The target is a DUF3168 domain-containing protein from Sphingobium, possibly a single domain of it.

Target sequence: MTSPTNQPLAHRRFKLLRRPPESIRPASPRPQRRDCQGQLLAALDGLTGETGAVEQATLRPWCSATFVGAQHHIMLRITGENAAQQAETLSTSLGEADFKLRGHIVADLAVDEVRPEENGDVTITLVVLTIEDW

Starting minibinder sequence: SEEEFEEYLEEAKEEAYEELEEAESREEIRDALERVIKEAIRVARKEYGFPNSYIDRLIEALMEIKIEFKNR

Predicted structure:
Amino acid sequence: MTSPTNQPLAHRRFKLLRRPPESIRPASPRPQRRDCQGQLLAALDGLTGETGAVEQATLRPWCSATFVGAQHHIMLRITGENAAQQAETLSTSLGEADFKLRGHIVADLAVDEVRPEENGDVTITLVVLTIEDW
Amino acid sequence: SEEEFEEYLEEAKEEAYEELEEAESREEIRDALERVIKEAIRVARKEYGFPNSYIDRLIEALMEIKIEFKNR
């Protein structure tokens, strides 16, 4: 018994990239969005000071018909003998922070996980939603 | 529940219109919209417990209001 239609297709963004085999578009007019995450990371660096560092930062597009945005996943590592207390203080500061990014709105910032490590460090995972303000 | 979200969404949109009506510059519009979006998400998550799929719809609706004021 085989039925190719008994499985629903996975939902995904509808914008399929064309795959022309020899069509090359140098200097393609795609807006750069790296500036948003770069600004966000710089602001976070100011908040973490010397005791924390961005260990990892990724993003994925977050768009609809009416806006263009990004979902950022950022991993911070807090070190030192008081890392747990510093992580708690930082988490509070992050919830109160007013990030002013050029050309972008920080729509939401959530501390997704606070994970103590065996060596006394703490890893903080953030999910940040940004919206392009053009 | 969908009905509860739709009532909340309408309230959030009315608040956004009130805030944006007072704004007189692009910077004030940006600041007002940012305030409304952040507060609307906070209330939706912490007081109503709406899931992320509803949060996406909330943001989408509020950004439509921004487009209306951008064209003024």

Every structure and outcome here is a computer prediction, and none comes from a binding measurement.

## Step 1: position 37

Problem: The first parent is the starting design. What does glutamine in place of Ile37, in the binder's second helix, do?

Solution: The mutant ranks lower and is dropped. Neither design has a reliably predicted binding position, so contacts cannot explain the difference.

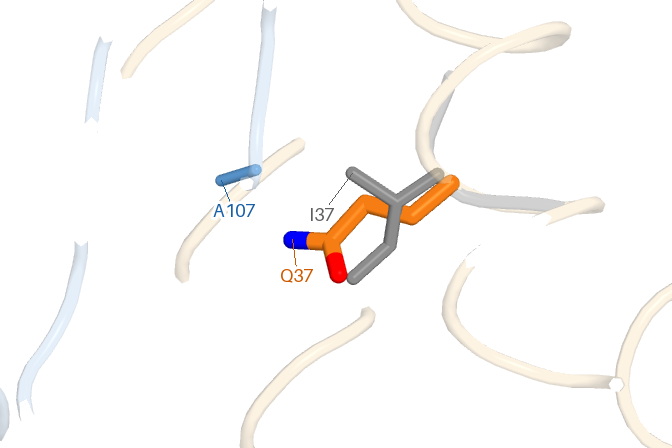
Glutamine in place of binder Ile37 near target Ala107, with the old binder overlaid on the new pose, the old side chain gray, the new one orange and target residues blue. Only one of the repeated predictions is pictured each time, with dashes for its possible hydrogen bonds; some don't hold up in repeat predictions, and the text doesn't count them.

## Step 2: position 41

Problem: How does asparagine in place of Ile41, also in the second helix, fare?

Solution: It is predicted to bind better and becomes the parent. The binder now has a defined pose, with Asn41 hydrogen bonding to the backbone of target Ala107 and resting against Asp108. An amide can satisfy exposed backbone groups on a strand, which isoleucine's side chain cannot, and this probably helps locate the helix.

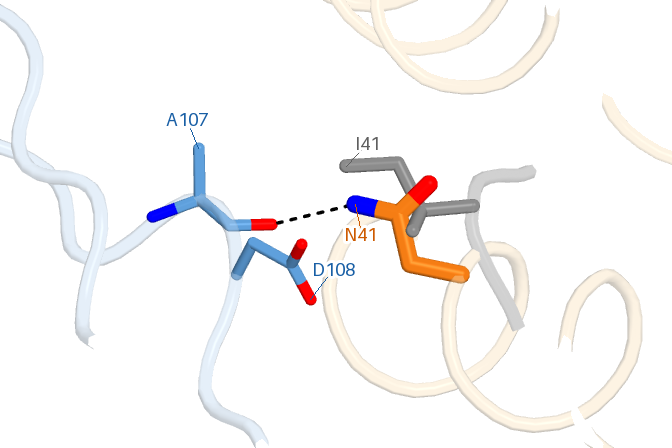
Asparagine in place of binder Ile41, with target Ala107 and Asp108.

## Step 3: positions 37 and 42

Problem: What follows from lysine in place of both Ile37 and Arg42 in the second helix?

Solution: Predicted affinity is far lower, and the pair is rejected. The pose becomes uncertain. In the parent, Ile37 lies against target Ala107, while Arg42 has no consistent partner. A charge at that nonpolar contact is the likelier cause, in keeping with the earlier glutamine, though the two mutations are not separated.

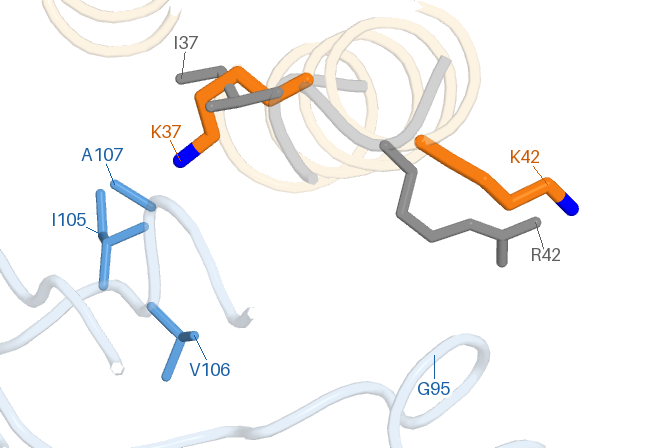
Lysines in place of binder Ile37 and Arg42, with target Gly95, Ile105, Val106 and Ala107.

## Step 4: position 64

Problem: Does isoleucine in place of Glu64, in the third helix, change the prediction?

Solution: The ranking hardly moves, and the parent stays. The pose shifts, but either side chain leans on Phe67 in a target loop. Glutamate's methylene groups may already supply enough nonpolar surface.

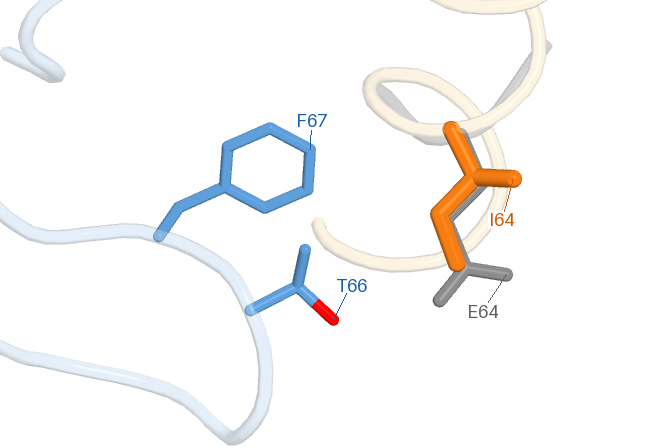
Isoleucine in place of binder Glu64, with target Thr66 and Phe67.

## Step 5: position 45

Problem: What is the effect of asparagine in place of Arg45 in the second helix?

Solution: Predicted binding is about the same, so Arg45 remains. Its salt bridge to target Asp108 gives way to a glancing contact. As the pose shifts, binder Lys38 meets target Ala107 and binder Asp56 hydrogen bonds to target Trp62, which may offset the loss.

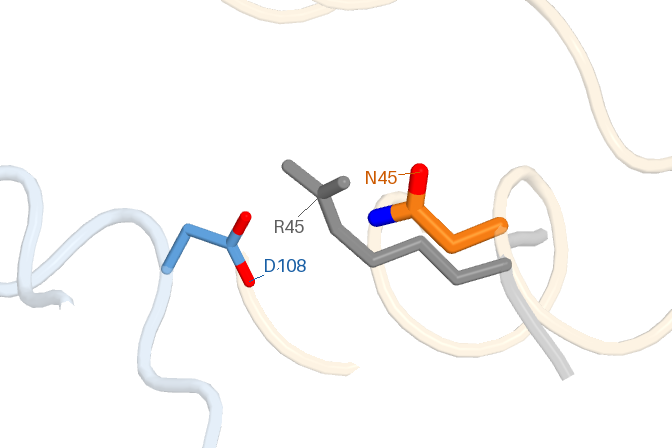
Asparagine in place of binder Arg45, with target Asp108.

## Step 6: position 34

Problem: How does phenylalanine in place of Glu34, in the second helix, compare with the parent?

Solution: It is predicted to diminish binding and is discarded. Glu34 hydrogen bonds to the backbone of target Phe99 and Val106 and lies along Ile105 and Val106. The ring touches Asp98 and Val106 but cannot make those bonds, which probably matters. The binder also shifts, parting its Asn41 from target Asp108.

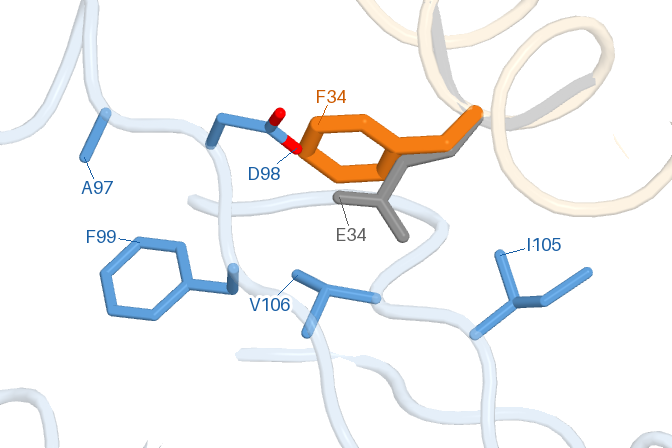
Phenylalanine in place of binder Glu34, with target Ala97, Asp98, Phe99, Ile105 and Val106, and the old binder overlaid on the new pose.

## Step 7: position 59

Problem: What happens with lysine in place of Ile59 in the third helix?

Solution: The design ranks far lower and is set aside. Its placement on the target is no longer reliable. Ile59 only grazes target Ala107, Asp108, Leu129 and Ile131, but that strand surface is mostly nonpolar. Burying a charge there is probably costly, even with an aspartate nearby.

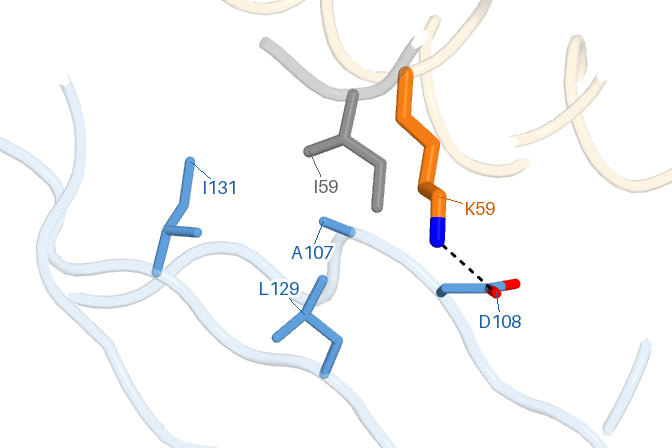
Lysine in place of binder Ile59, with target Ala107, Asp108, Leu129 and Ile131.

## Step 8: position 33

Problem: Does glutamate in place of Leu33, in the second helix, make a difference?

Solution: Predicted affinity is essentially unchanged, and the parent is kept. Both side chains just brush target Ile105, and binder Arg30 loses its contact with that residue. Unlike at position 59, a light contact here tolerates charge, for reasons the contacts leave unclear.

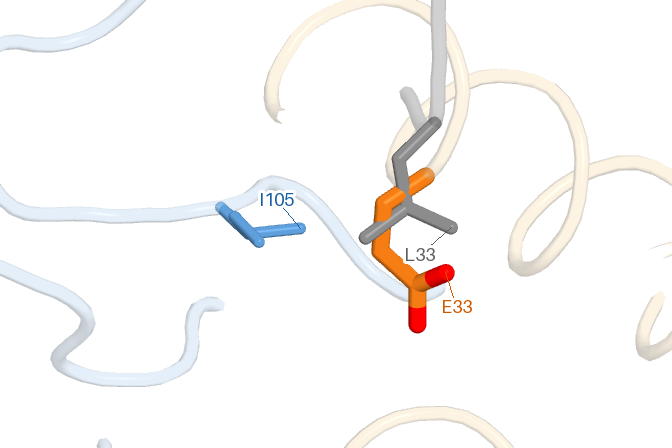
Glutamate in place of binder Leu33, with target Ile105.

## Step 9: position 66

Problem: What comes of tyrosine in place of Lys66 in the third helix?

Solution: The mutation is predicted to boost binding greatly and is carried forward. Lys66 touches target Ile105 and forms a salt bridge with Asp133. Tyrosine keeps both partners, with a hydrogen bond replacing the bridge. Its ring plausibly covers the isoleucine better while its hydroxyl suits the aspartate.

The pose also shifts. Binder Asn41 gains a hydrogen bond to target Asp108 and binder Ile59 settles against that residue, while binder Glu34 and Lys38 stop resting on target Val106. Some of the gain may come from this repositioning.

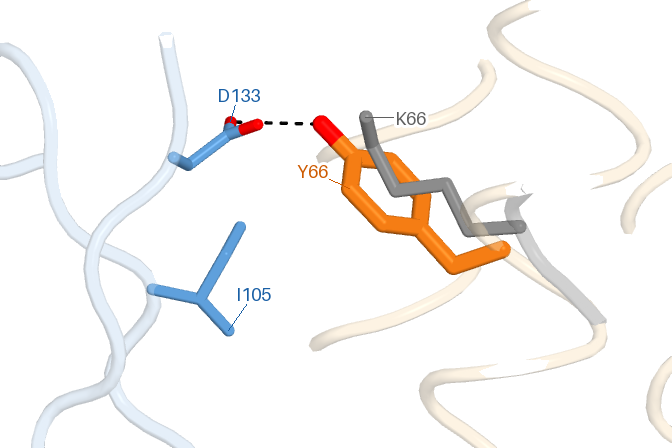
Tyrosine in place of binder Lys66, with target Ile105 and Asp133, and the old binder overlaid on the new pose.

## Step 10: positions 38 and 45

Problem: How does the binder fare with glycine in place of both Lys38 and Arg45 in the second helix?

Solution: It is predicted to bind worse, and neither mutation is kept. Lys38's hydrogen bonds to the backbone of target Glu96 and Ala97 disappear, as does Arg45's salt bridge to target Asp108. The pose moves, and binder Asn41 and Ile59 lose contacts too. Glycine also tends to destabilize helices. The bridge was dispensable earlier, but these causes cannot be disentangled.

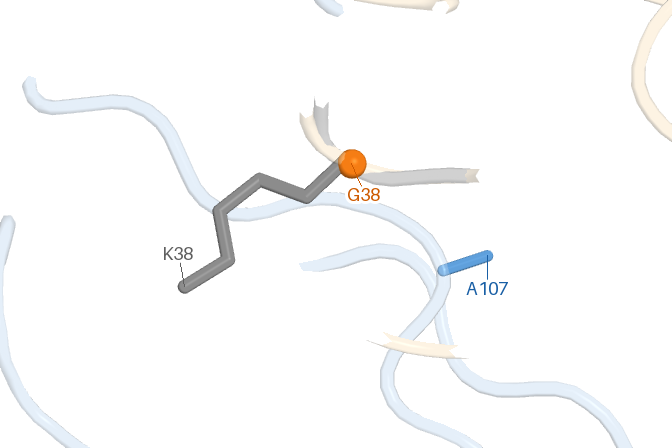
Glycine in place of binder Lys38, with target Ala107, and the old binder overlaid on the new pose.

## Step 11: position 41

Problem: What does tryptophan in place of Asn41, in the second helix, do?

Solution: Predicted affinity is much lower, so Asn41 stays. The indole lies against target Ala107, Asp108 and Leu129, but the hydrogen bonds to the Ala107 backbone and to Asp108 are gone. Binder Ile59 also loses Asp108 and Leu129. Taken with the original isoleucine, this suggests the site needs compact polar groups more than hydrophobic bulk.

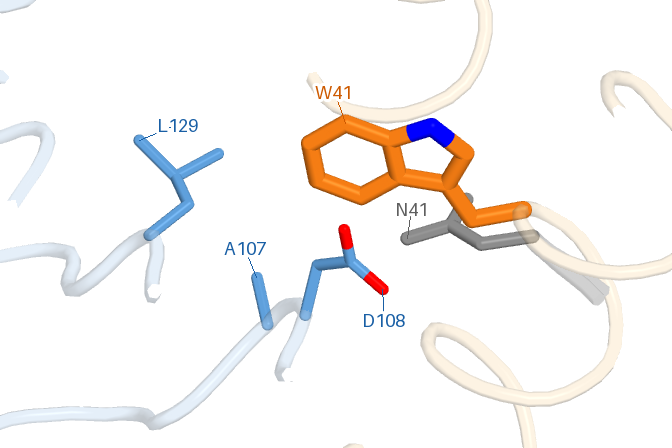
Tryptophan in place of binder Asn41, with target Ala107, Asp108 and Leu129.

## Step 12: positions 60 and 64

Problem: What results from aspartate in place of Glu60 and leucine in place of Glu64, both in the third helix?

Solution: The double mutant ranks higher and becomes the parent. Asp60 keeps glutamate's hydrogen bond to target Ser64 and contact with Phe67, adding bonds to Thr66 and the backbone of Ala65 and Thr66. Leu64 stays against target Phe67, with a nonpolar side chain suited to the ring.

Elsewhere, binder Asp56 and Ile59 engage target Trp62, while binder Asn41 loses its hydrogen bond to target Asp108. A better fit along the loop may explain the gain, but neither mutation can be credited alone.

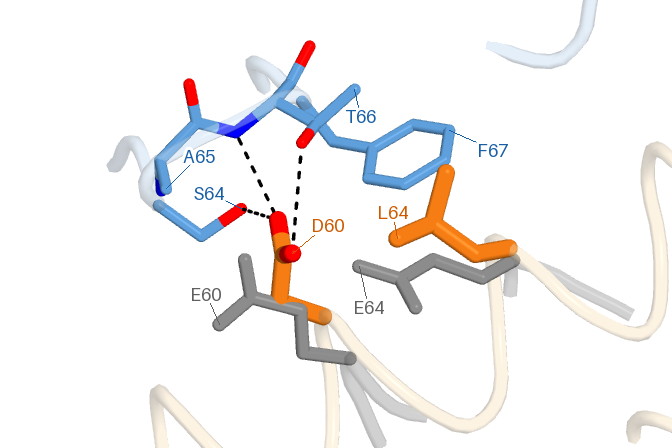
Aspartate in place of binder Glu60 and leucine in place of Glu64, with target Ser64, Ala65, Thr66 and Phe67.

## Step 13: positions 63 and 66

Problem: What is predicted for glutamate in place of Met63 together with arginine in place of Tyr66, in the third helix?

Solution: Binding is predicted to be far worse, and the pair is dropped. No dependable pose remains. In the parent, Met63 nestles among target Phe67, Ile105 and Ile131, and Tyr66 spans Ile105 and Asp133. Both mutations bring charge to a hydrophobic patch, so either or both could be responsible.

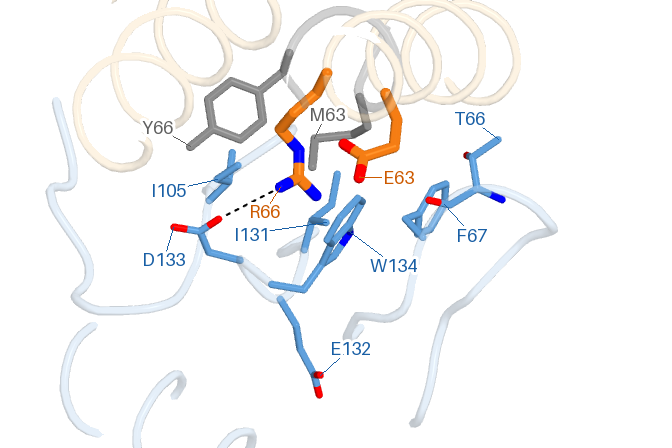
Glutamate in place of binder Met63 and arginine in place of Tyr66, with target Thr66, Phe67, Ile105, Ile131, Glu132, Asp133 and Trp134.

## Step 14: position 30

Problem: How does lysine in place of Arg30, in the second helix, compare?

Solution: The two rank about equally, and Arg30 is retained. Each hydrogen bonds to the backbone of target Leu101 and His104 and lies against Ile105. A long side chain with a positive tip seems sufficient.

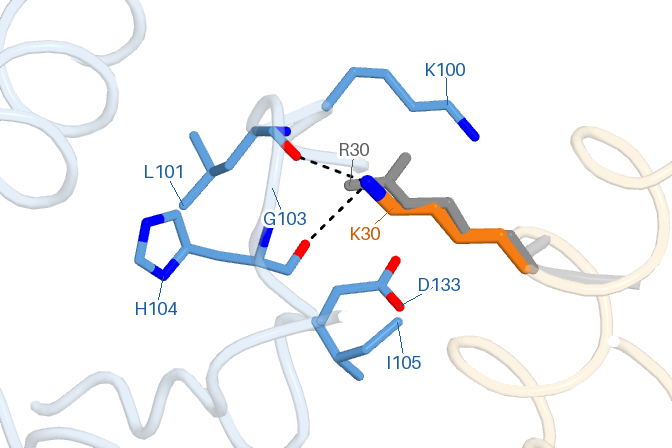
Lysine in place of binder Arg30, with target Lys100, Leu101, Gly103, His104, Ile105 and Asp133.

## Step 15: position 47

Problem: What does glutamine in place of Glu47, in the second helix, do?

Solution: It leaves predicted binding much as it was and is not adopted. Neither residue has a lasting target contact, so the charge probably matters little. Binder Arg30 picks up a contact with target Lys100, without evident benefit.

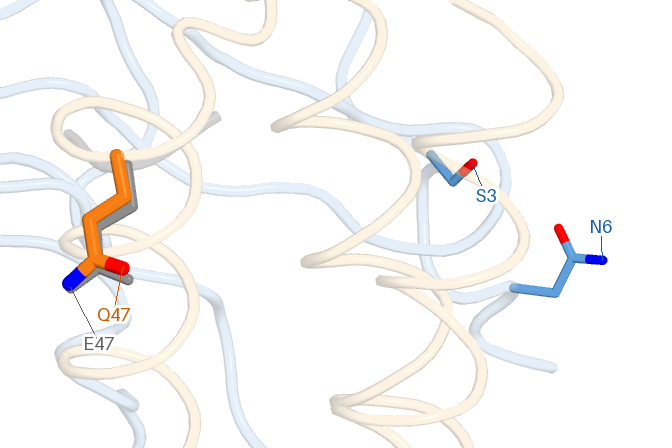
Glutamine in place of binder Glu47, with target Ser3 and Asn6.

## Step 16: position 8

Problem: How does methionine in place of Tyr8, in the first helix, fare?

Solution: Predicted affinity stays level, and the parent stands. Neither side chain engages the target consistently, which fits the lack of effect.

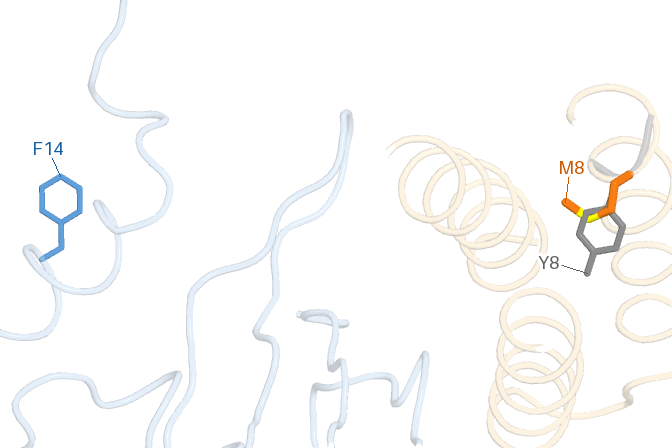
Methionine in place of binder Tyr8, with target Phe14.

## Step 17: position 55

Problem: Does valine in place of Ile55, in the third helix, alter the ranking?

Solution: There is no appreciable change, so Ile55 stays. The mutation removes one carbon at a position with no stable target contact. Binder Leu64 newly touches target Thr66, to little apparent effect.

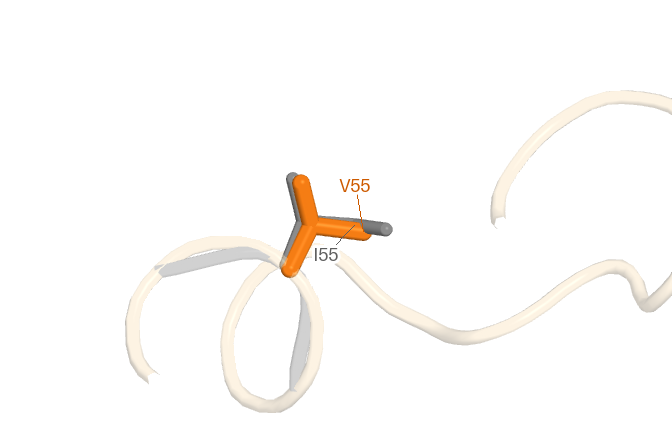
Valine in place of binder Ile55, with the old binder overlaid on the new pose and no target residue near enough to draw.

## Step 18: position 15

Problem: What follows from aspartate in place of Glu15 in the first helix?

Solution: The design ranks alongside the parent and does not replace it. The charge is preserved, and both side chains sit away from the target.

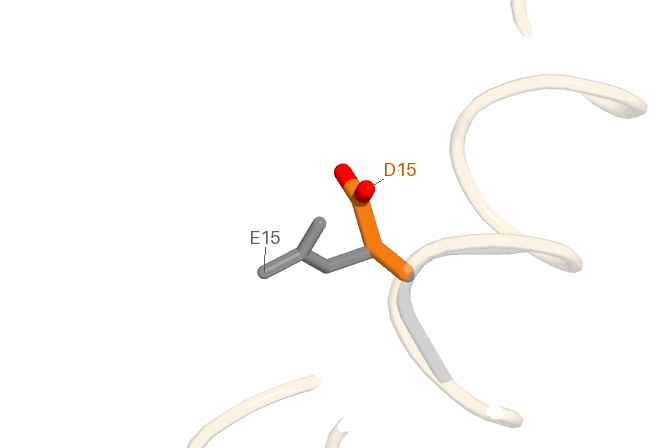
Aspartate in place of binder Glu15, with the old binder overlaid on the new pose and no target residue near enough to draw.

## Step 19: positions 30 and 60

Problem: What happens with lysine in place of Arg30 in the second helix and glutamate in place of Asp60 in the third?

Solution: Predicted binding is comparable, and the parent is kept. Lys30 again reproduces arginine's contacts. Glu60 hydrogen bonds to target Ser64 and Thr66 and lies along the loop, though it lacks the bond to the Ala65 backbone. Since Lys30 alone is neutral, either acid appears to serve at position 60. That hints at a role for Leu64 in the earlier gain, although isoleucine there made no difference in an older parent.

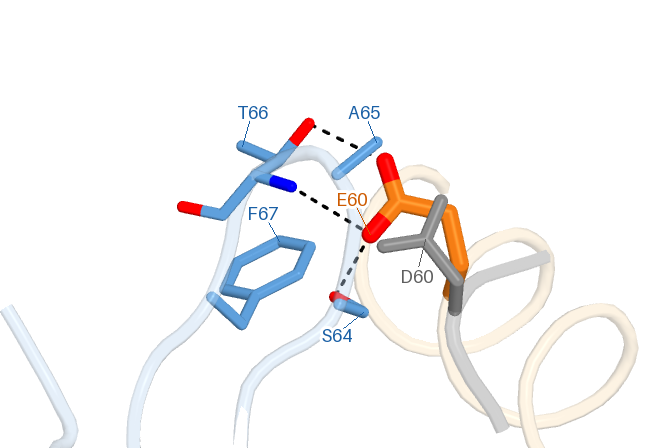
Glutamate in place of binder Asp60, with target Ser64, Ala65, Thr66 and Phe67.

## The best design

The best design comes from step 12 and carries Asn41, Asp60, Leu64 and Tyr66. It ranks far higher than the start, and its interface is predicted with confidence.

Final sequence: SEEEFEEYLEEAKEEAYEELEEAESREEIRDALERVIKEANRVARKEYGFPNSYIDRLIDALMLIYIEFKNR

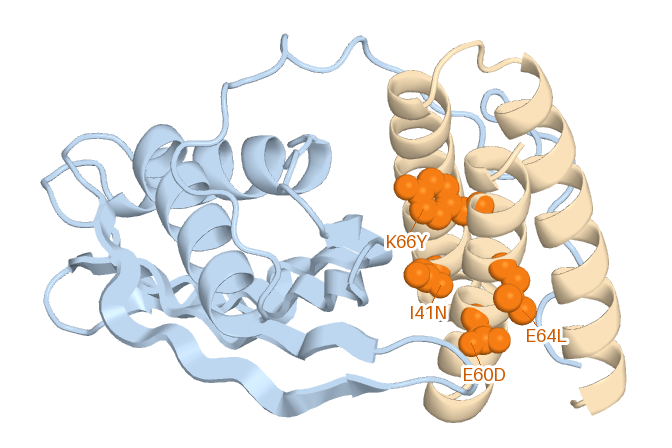
The whole final complex, with the target pale blue, the binder pale orange and side chains that differ from the start as orange spheres.

## What this target wants

The predictions favor a binder whose second and third helices cover a nonpolar patch and hydrogen bond around its edges. Binder Met63 sits among target Phe67, Ile105 and Ile131, flanked by Leu64 and Ile67 on Phe67. Binder Ile37 meets target Ala107, and binder Ile59 meets target Trp62. At position 66, tyrosine is strongly preferred to lysine, combining a ring for target Ile105 with a hydroxyl for Asp133.

For the target's exposed backbone, the favored binder residues are asparagine at 41 for Ala107, glutamate at 34 for Val106, and arginine or lysine at 30 for Leu101 and His104. Either acid at 60 suits the target loop around Ser64 and Thr66. Salt bridges join binder Glu27 and Asp31 to target Lys100, binder Arg45 to target Asp108, and binder Lys70 to target Asp133. Only Arg45's was tested, and it appears replaceable.

The predictions disfavor lysine at binder position 59, glutamine at 37 and large hydrophobic residues at 34 or 41. Paired mutations also caution against charge at 37 and 63, and against glycines at 38 and 45. The mild changes tried away from the interface, at 8, 15, 47 and 55, bring no predicted gain.